The target is a SAM domain-containing protein from Strongyloididae, and the sequence used, possibly a single domain, is: MSRPYKINFHRPMCFWNANEVEAWLKIKKPKLALRYSGIFINNYVTGRVLVDLTEADLAEIGVNNHEERQELLVEIKKGRLTSDLDEMMKLKDI

The starting binder is an antibody Fv with the sequence: VH: EVKLVESGGGLVQPGGSLTLSCATSGFTFGTGLMYWVRQTPEKRLEWVAYIINVAGVIYYSDAVKGRFTISRDNAKNTLFLQMSRLKSEDTAVYYCARDHSIIFDYWGQGTSVTVSS VL: DVVMTQTPLSLPVSLGDQASISCRSSQSIDPSDPFNFLHWYLQKPGQSPKLLIYKISNRYSGVPDRFSGSGSGTDFTLKISRVEAEDLGVYFCSQHYVGGPLTFGGGTKLEIK

Structure prediction before any mutation:
């Protein structure tokens, strides 16, 4: 079951634990999750790590396909943007 | 064959500085997690700092935050612990350790640091 | 911070005895979190700690089947079914929440009575 944009995660991406990162990846890119969730776990990719990943980092841990690295980086950027927007909306509702 | 070899320990006066090295081989240096753990004279194990090697995300224990710095030399596959403003309670054997796949299974032999006035 | 409490601090045994070491954490360990886990180590005199049991109950490679780990929530146990001389040393439990502290128990010295 997919989630529309962000509602399954109650805090900014950089604070996600490993389960939240895995769940997010399964929702956004299920084929990449199947291939790479194990590598993410083995390299301790929490939300704090996720937001700082570069293409070189992804290649070093074993994401060897350039296109797949770019797909991951785009989804990370979108997730950061969603988190930032949600925090701004909470502040304006005060 | 994963190998971790610590060096750089010694006798230091309070307030002094010391840099520990952990030379590594047998794994891709930018992967997994590496940490410094110390064993006090009372034989208690205490974490000092660790780095999640992907993206270089670093955590320090409260006991050393602001005084110790982890750094890496990727060309030499070496992790460092730069220690400053050393106190008597920093006296310990310092171990370098690595984990990949969530098993904390590789420890070095340790290097001894004594902070004595 | 998580506190790991080990009991007993000293465990004198005869060879061939069963030994049981307890580790209690101040916070529950969530088994569904792959980065929040409990391990057991043995440190023999003059050596660095060596992994025995990872993720509560899994024996590390080369660890004899006389070692077993169990537990859930806050209470964890290491058992040695028949103590041998090579099992003597200090046992540590540890809990690690990646992104947070790595915490060790105070140790349990297994020694001949």
């Amino acid at each position: 079951m997919s989630r529309p944009y962000k509602i399954n995660f109650h805090r900014p991406m950089c604070f996600w634990n490993a389960n939240e990162v895995e769940a997010w990846l399964k929702i956004k890119k299920p084929k990449l999750a199947l291939r790479y969730s194990g590598i993410f776990i083995n390299n301790y990719v929490t939300g704090r790590v996720l937001v700082d990943l570069t293409e070189a980092d992804l290649a070093e841990i074993g994401v060897n396909n350039h296109e797949e690295r770019q797909e991951l980086l785009v989804e990370i950027k979108k997730g950061r943007l969603t988190s930032d927007l949600d925090e701004m909306m909470k502040l304006k509702d005060i | 064959e994963v190998k971790l070899v610590e060096s750089g320990g010694g006798l230091v006066q309070p307030g002094g500085s010391l840099t520990l090295s952990c030379a590594t081989s047998g794994f891709t240096f930018g992967t997994g997690l590496m940490y410094w753990v110390r064993q006090t004279p009372e034989k208690r194990l205490e974490w000092v700092a660790y780095i999640i090697n992907v993206a270089g995300v670093i955590y320090y224990s409260d006991a050393v935050k602001g005084r110790f710095t982890i750094s890496r030399d990727n060309a030499k596959n070496t992790l460092f612990l730069q220690m400053s403003r050393l106190k008597s309670e920093d006296t310990a054997v310092y171990y370098c350790a690595r984990d990949h796949s969530i098993i904390f299974d590789y420890w070095g032999q340790g290097t001894s640091v004594t902070v004595s006035s | 911070d998580v506190v790991m409490t080990q009991t007993p601090l000293s465990l004198p045994v005869s060879l061939g005895d069963q030994a049981s070491i307890s580790c209690r954490s101040s916070q529950s360990i969530d088994p569904s979190d792959p980065f929040n886990f409990l391990h057991w180590y043995l440190q023999k005199p003059g050596q660095s700690p060596k992994l025995l049991i990872y993720k509560i109950s899994n024996r590390y490679s080369g660890v004899p089947d006389r070692f077993s780990g169990s537990g859930s929530g806050t209470d964890f146990t290491l058992k040695i079914s028949r103590v041998e001389a090579e099992d003597l040393g200090v046992y540590f439990c540890s809990q690690h929440y990646v992104g947070g502290p790595l915490t060790f128990g105070g140790g349990t010295k297994l020694e001949i009575k």

Residues are numbered sequentially along each chain. All structures and binding changes come from a computational model of the interface, and none is measured.

The site centres on target Y44, a loop residue surrounded by heavy-chain L33, I52, D99 and I102 and light-chain F35, F37 and V98. On one flank, CDR-H1 and CDR-H2 meet a helical surface that includes target R48, V49, D52, D57, E60 and I61. On the other, CDR-L1 reaches target A18, N19 and I41. Each mutant is built on and compared with the incumbent, the best design so far.

With heavy-chain A55->G installed in CDR-H2, the Fv is predicted to be an inferior binder. Alanine rests against target D52, whereas glycine only grazes target D57, and light-chain P34 loses contact with target A18. Removing the methyl group probably sacrifices packing and loosens the loop.

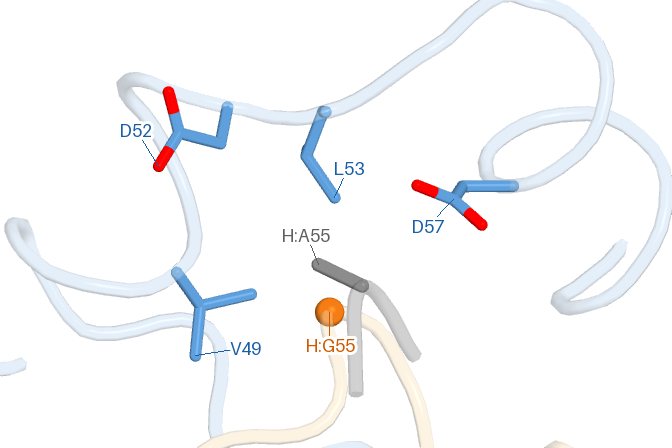
Heavy-chain A55->G is shown with the old side chain in gray, the new one in orange, and target V49, D52, L53 and D57 in blue. Each close-up shows one of several predicted models, with close polar atoms joined by dashes; only those that persist from model to model count as bonds in the text.

For heavy-chain A55->Y, the computed verdict is neutral, and alanine stays. Tyrosine exchanges the target D52 contact for one with V49 and a hydrogen bond to the N43 backbone. The pose shifts, bringing heavy-chain Y59 onto target T46 and R48 but breaking the hydrogen bond between heavy-chain G32 and target N43. Gains and losses appear to cancel.

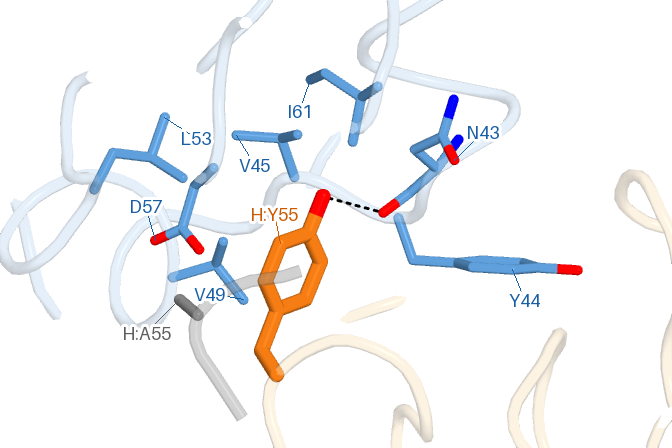
Heavy-chain A55->Y is shown near target N43, Y44, V49 and L53.

When it comes to heavy-chain S101->T in CDR-H3, predicted binding stays about where it was. Threonine lies against target N42, which serine only brushes, but the closer contact does not displace the incumbent.

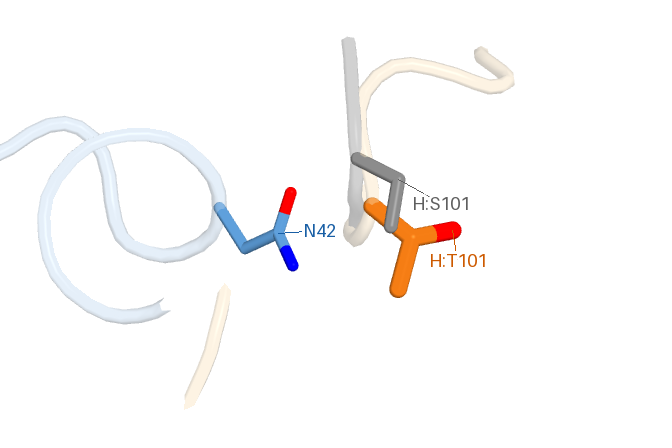
Heavy-chain S101->T is shown beside target N42.

Combining heavy-chain A55->K and V57->D with light-chain F35->Y produces looser modelled binding than the incumbent. The mutant cannot be placed reliably, so its contacts are unknown. The substitutions put charges where CDR-H2 met target R48, V49 and D52, and add a hydroxyl to the CDR-L1 ring beside target Y44. Their effects cannot be separated.

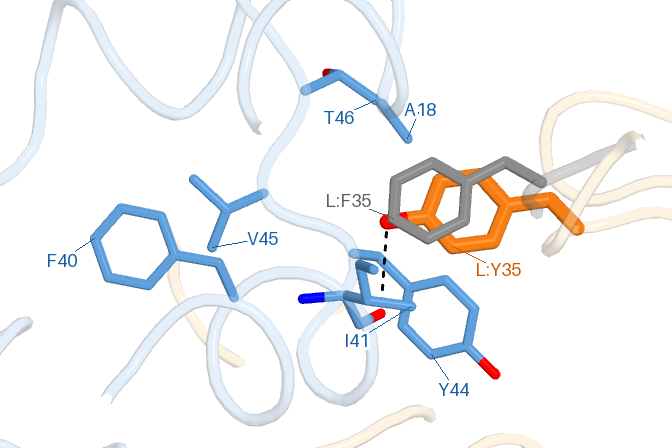
Light-chain F35->Y is shown with target A18, I41, Y44 and T46.

With heavy-chain T31->G and S101->A and light-chain F35->D, the Fv is expected to bind less avidly. Glycine gives up the CDR-H1 contact with target I61, while alanine gains a backbone hydrogen bond to target N42. Aspartate bonds to the backbone of target A18 but abandons I41, Y44, V45 and T46. Lost nonpolar packing may outweigh the new bonds.

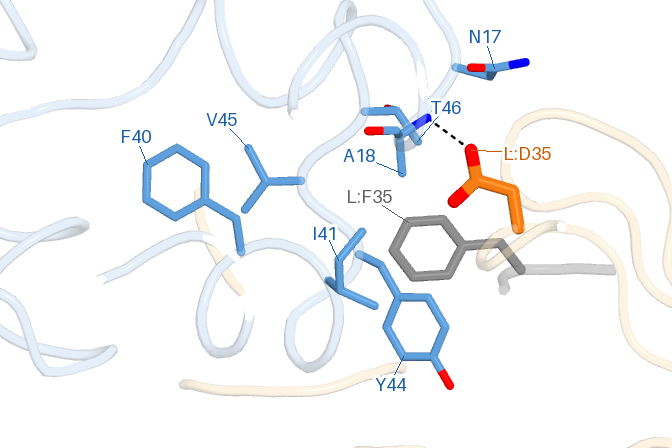
Light-chain F35->D is shown with target N17, A18, I41 and Y44.

With light-chain S32->Q in CDR-L1, the model predicts an equivalent binder, and serine is retained. The backbone hydrogen bond to target N19 gives way to glancing contacts with target S2, R3 and N19, which suggests that this bond contributes little.

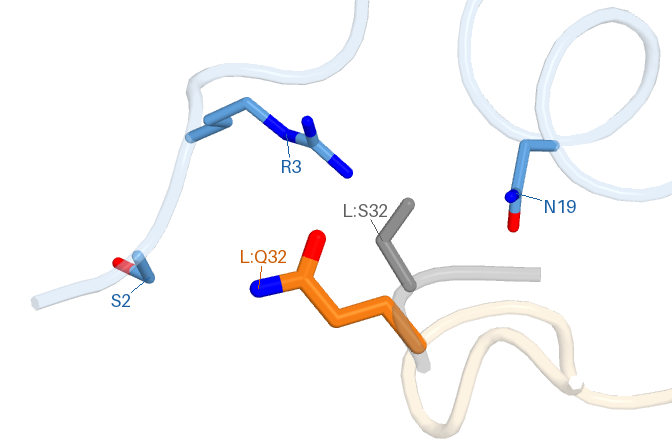
Light-chain S32->Q is shown near target S2, R3 and N19.

For heavy-chain T31->P with light-chain F35->A and F37->Y, the computed verdict is strongly unfavorable. No dependable pose emerges. Proline may distort CDR-H1 where threonine met target I61, while the light-chain substitutions remove one ring beside target Y44 and make another more polar. Any of these could contribute.

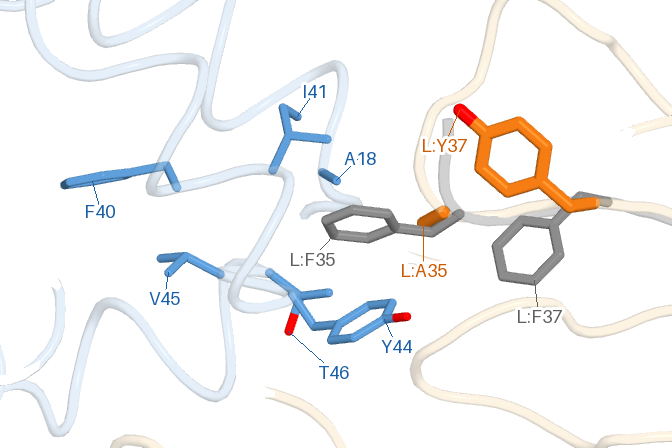
Light-chain F35->A and F37->Y are shown with target A18, I41 and Y44.

In the case of heavy-chain S101->L, predicted binding gets worse. Leucine makes fuller contact with target N42 than serine does, and heavy-chain A55 gains target V49, but heavy-chain I102 loses target I41. Since threonine is tolerated here, the larger leucine may be disturbing CDR-H3.

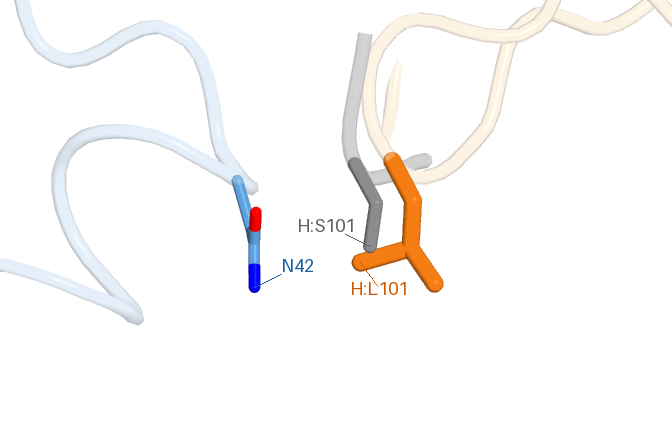
Heavy-chain S101->L is shown beside target N42.

Heavy-chain L33->T and I102->V, together with light-chain S32->A, produce looser computed binding. In the incumbent, both heavy-chain residues lie against target Y44, and the serine bonds through its backbone to target N19. Smaller side chains might enclose the tyrosine less well, but there is no trustworthy pose to confirm this.

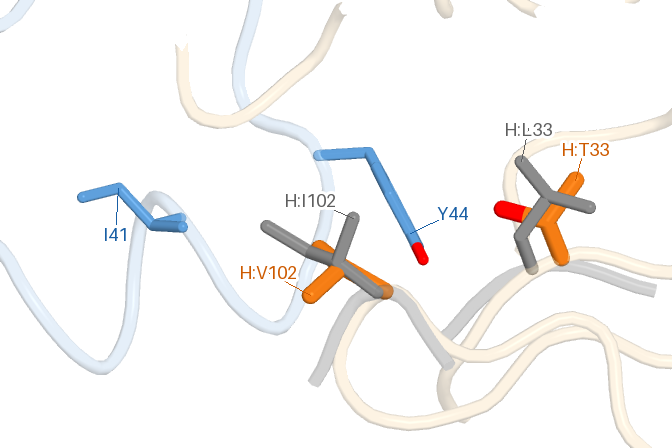
Heavy-chain I102->V and L33->T are shown with target I41 and Y44.

With light-chain S32->K, the Fv is expected to bind much as before, and the incumbent stands. Like glutamine, lysine loses the backbone hydrogen bond and only skims target N19, again pointing to a permissive position.

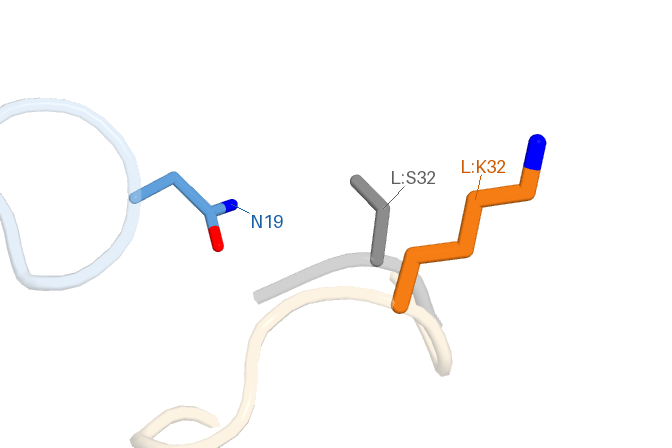
Light-chain S32->K is shown near target N19.

With heavy-chain L33->I installed in CDR-H1, the prediction is an equivalent binder, so leucine stays. Both isomers present a nonpolar surface to target Y44. The hydrogen bond from neighbouring heavy-chain G32 to target N43 disappears without evident cost.

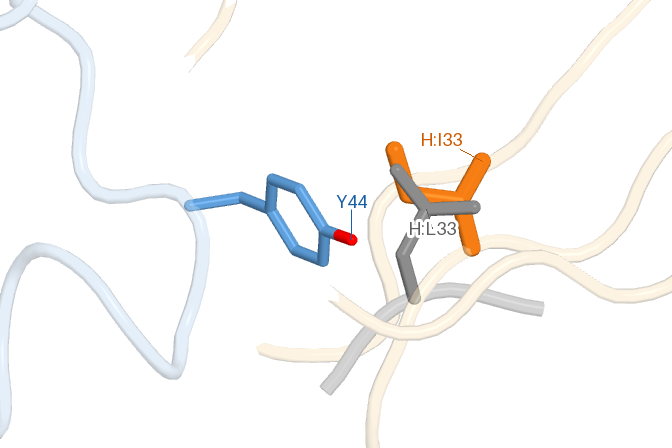
Heavy-chain L33->I is shown beside target Y44.

For light-chain F35->I, the modelled verdict is unfavorable. Phenylalanine spans target A18, I41, Y44, V45 and T46, whereas isoleucine keeps only A18. Light-chain P34 also moves from target A18 to N19. A side chain that branches close to the backbone may be poorly shaped to reach target Y44.

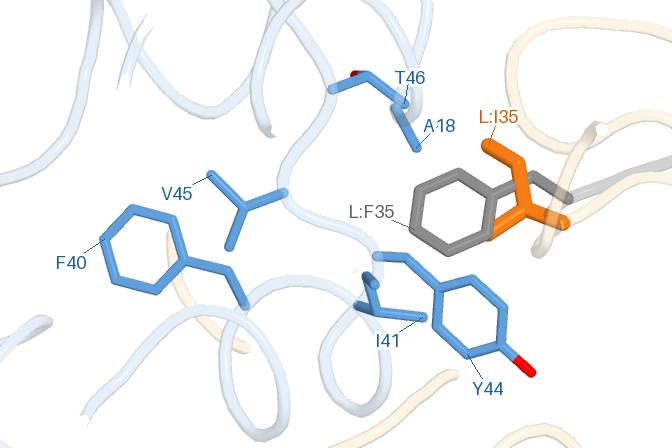
Light-chain F35->I is shown with target A18, I41, Y44 and V45.

When heavy-chain G32->H and Y59->E accompany light-chain V98->M, predicted binding gets far worse. Beforehand, the glycine backbone bonds to target N43, the tyrosine grazes target R48, and the CDR-L3 valine touches target Y44. Crowding by histidine or methionine is plausible, but the mutant's placement is too uncertain to establish a cause.

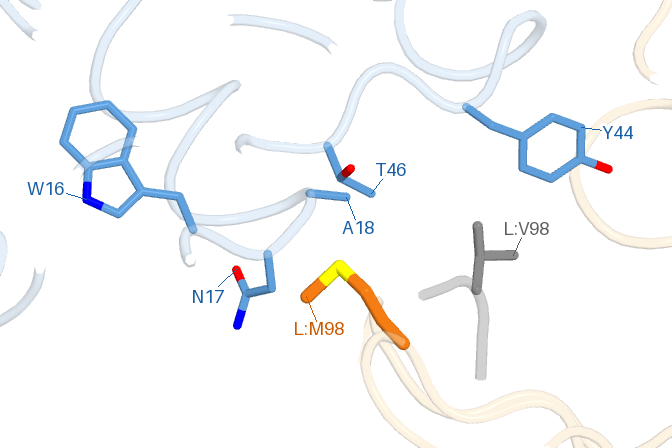
Light-chain V98->M is shown with the mutant laid onto the earlier design's pose, near target W16, A18, Y44 and T46.

Heavy-chain D99->Q in CDR-H3 produces tighter predicted binding, and this mutant becomes the incumbent. Glutamine stays against target Y44, although aspartate's hydrogen bond to it is lost. Heavy-chain S101 settles onto target N42, while heavy-chain I102 leaves target I41. The contacts alone do not explain the gain, but a neutral amide may be easier than a carboxylate to bury beside the ring.

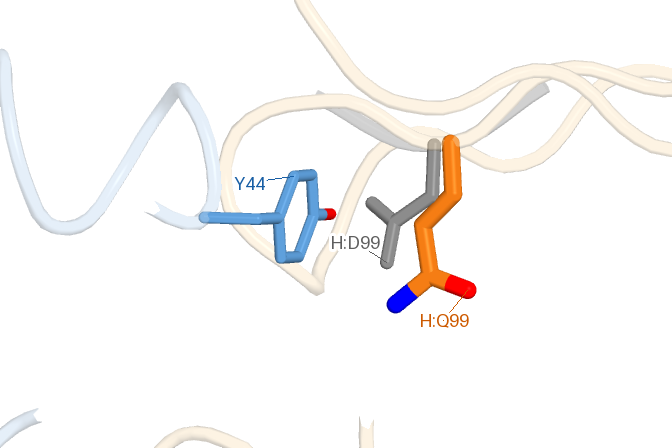
Heavy-chain D99->Q is shown beside target Y44.

With heavy-chain F104->S, the Fv is expected to bind more avidly, and the substitution is carried forward. Neither residue at this CDR-H3 position makes steady contact with the target. Light-chain F35 regains contact with target V45, and a hydrogen bond from heavy-chain S101 to target N42 is lost. The benefit is presumably indirect, perhaps through the way the loop is seated.

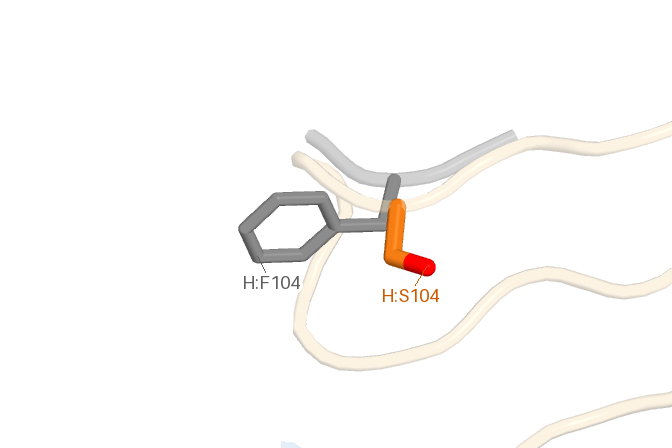
Heavy-chain F104->S is shown with no target residue close enough to be drawn.

With heavy-chain G30->N and A55->V and light-chain V98->I installed, the model predicts an inferior binder. Asparagine touches target E60 but forfeits glycine's backbone hydrogen bond to it. The new valine adds target V49 and L53 to the D52 contact, and isoleucine remains against target Y44. The lost bond is one possible cause, though no substitution is isolated.

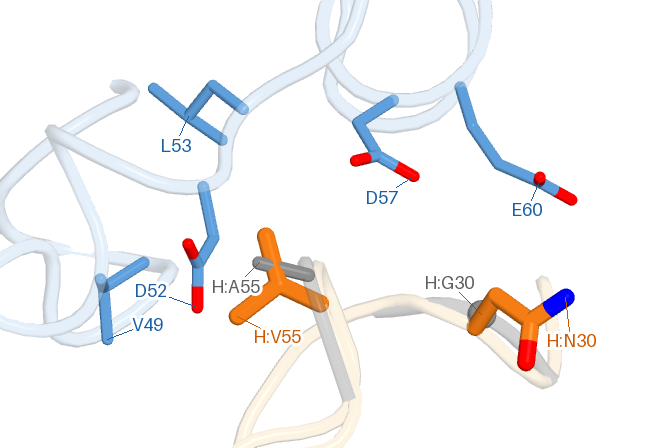
Heavy-chain A55->V and G30->N are shown with target V49, D52, L53 and E60.

For heavy-chain T31->Y, the computed verdict is unfavorable. Tyrosine keeps threonine's contact with target I61, lies against target E60 and bonds to its backbone, while heavy-chain V54 gains target N43. These added contacts leave the decline unexplained.

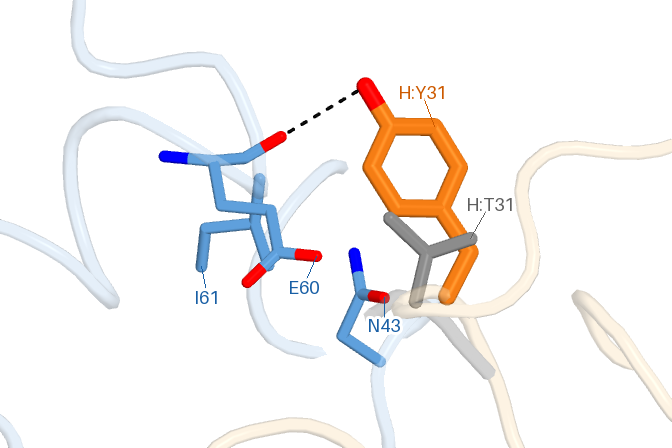
Heavy-chain T31->Y is shown with target N43, E60 and I61.

When heavy-chain S101->A joins light-chain P31->D and F35->L, predicted binding gets better, and all three substitutions are kept. Alanine preserves serine's packing and backbone hydrogen bond with target N42. Aspartate, like the CDR-L1 proline it replaces, has no steady target contact. Leucine covers less than phenylalanine but holds target A18 and, unlike isoleucine, Y44. The backbone hydrogen bond to target Y44 from heavy-chain I102 is lost as one from heavy-chain Q99 appears. Heavy-chain T31 also gains target E60, and heavy-chain H100 leaves target N42. The credit belongs to the combination.

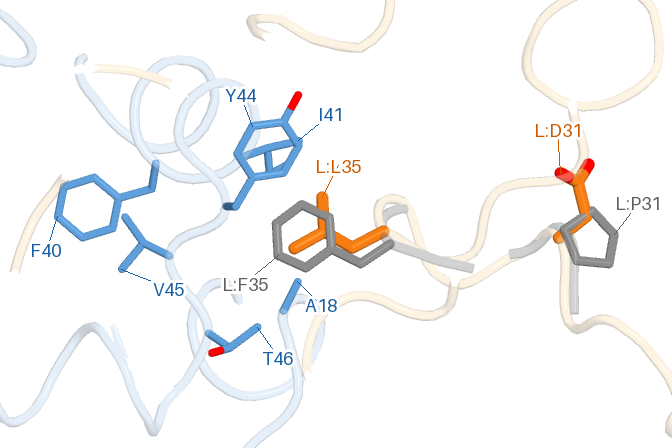
Light-chain F35->L and P31->D are shown with target A18, I41 and Y44.

The best design overall carries heavy-chain D99->Q, S101->A and F104->S with light-chain P31->D and F35->L. Its interface is modelled with confidence, and it is predicted to bind far better than the starting Fv.

Its sequence is: VH: EVKLVESGGGLVQPGGSLTLSCATSGFTFGTGLMYWVRQTPEKRLEWVAYIINVAGVIYYSDAVKGRFTISRDNAKNTLFLQMSRLKSEDTAVYYCARQHAIISDYWGQGTSVTVSS VL: DVVMTQTPLSLPVSLGDQASISCRSSQSIDDSDPLNFLHWYLQKPGQSPKLLIYKISNRYSGVPDRFSGSGSGTDFTLKISRVEAEDLGVYFCSQHYVGGPLTFGGGTKLEIK

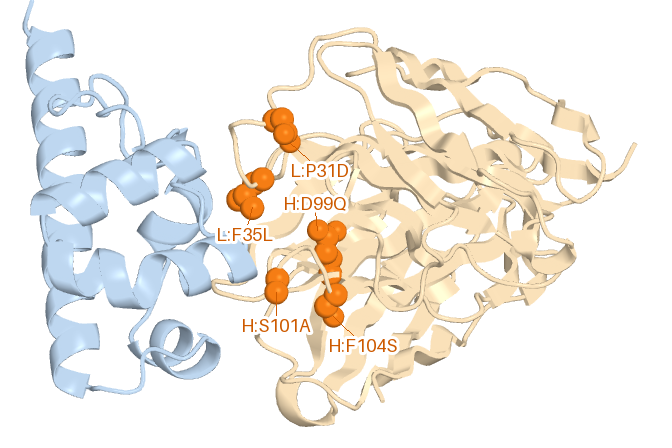
The whole final complex is shown with the target in pale blue, the binder in pale orange, and side chains that differ from the start as orange spheres.

The predictions favor, above all, an uncharged and largely nonpolar enclosure for target Y44. Heavy-chain L33 and I52 and light-chain L35, F37 and V98 supply its walls. At heavy-chain position 99, glutamine is preferred to aspartate, and it hydrogen-bonds to the tyrosine in the final complex. Light-chain position 35 appears to need a hydrophobic side chain that reaches both target A18 and Y44. Isoleucine falls short there, and aspartate, alanine and tyrosine occur only in unfavorable combinations.

Around this centre, the predictions favor small residues and backbone hydrogen bonds, with heavy-chain G30 meeting target E60, heavy-chain G32 meeting target N43, and heavy-chain A101 meeting target N42. The compact heavy-chain T31, V54, A55 and V57 cover the target surface from R48 to I61. Away from direct contact, serine is preferred to phenylalanine at heavy-chain position 104, while at the rim, light-chain position 32 tolerates longer polar side chains. The single substitutions to avoid in the heavy chain are glycine at 55, leucine at 101 and tyrosine at 31, the last of which shows that added contacts need not improve predicted binding.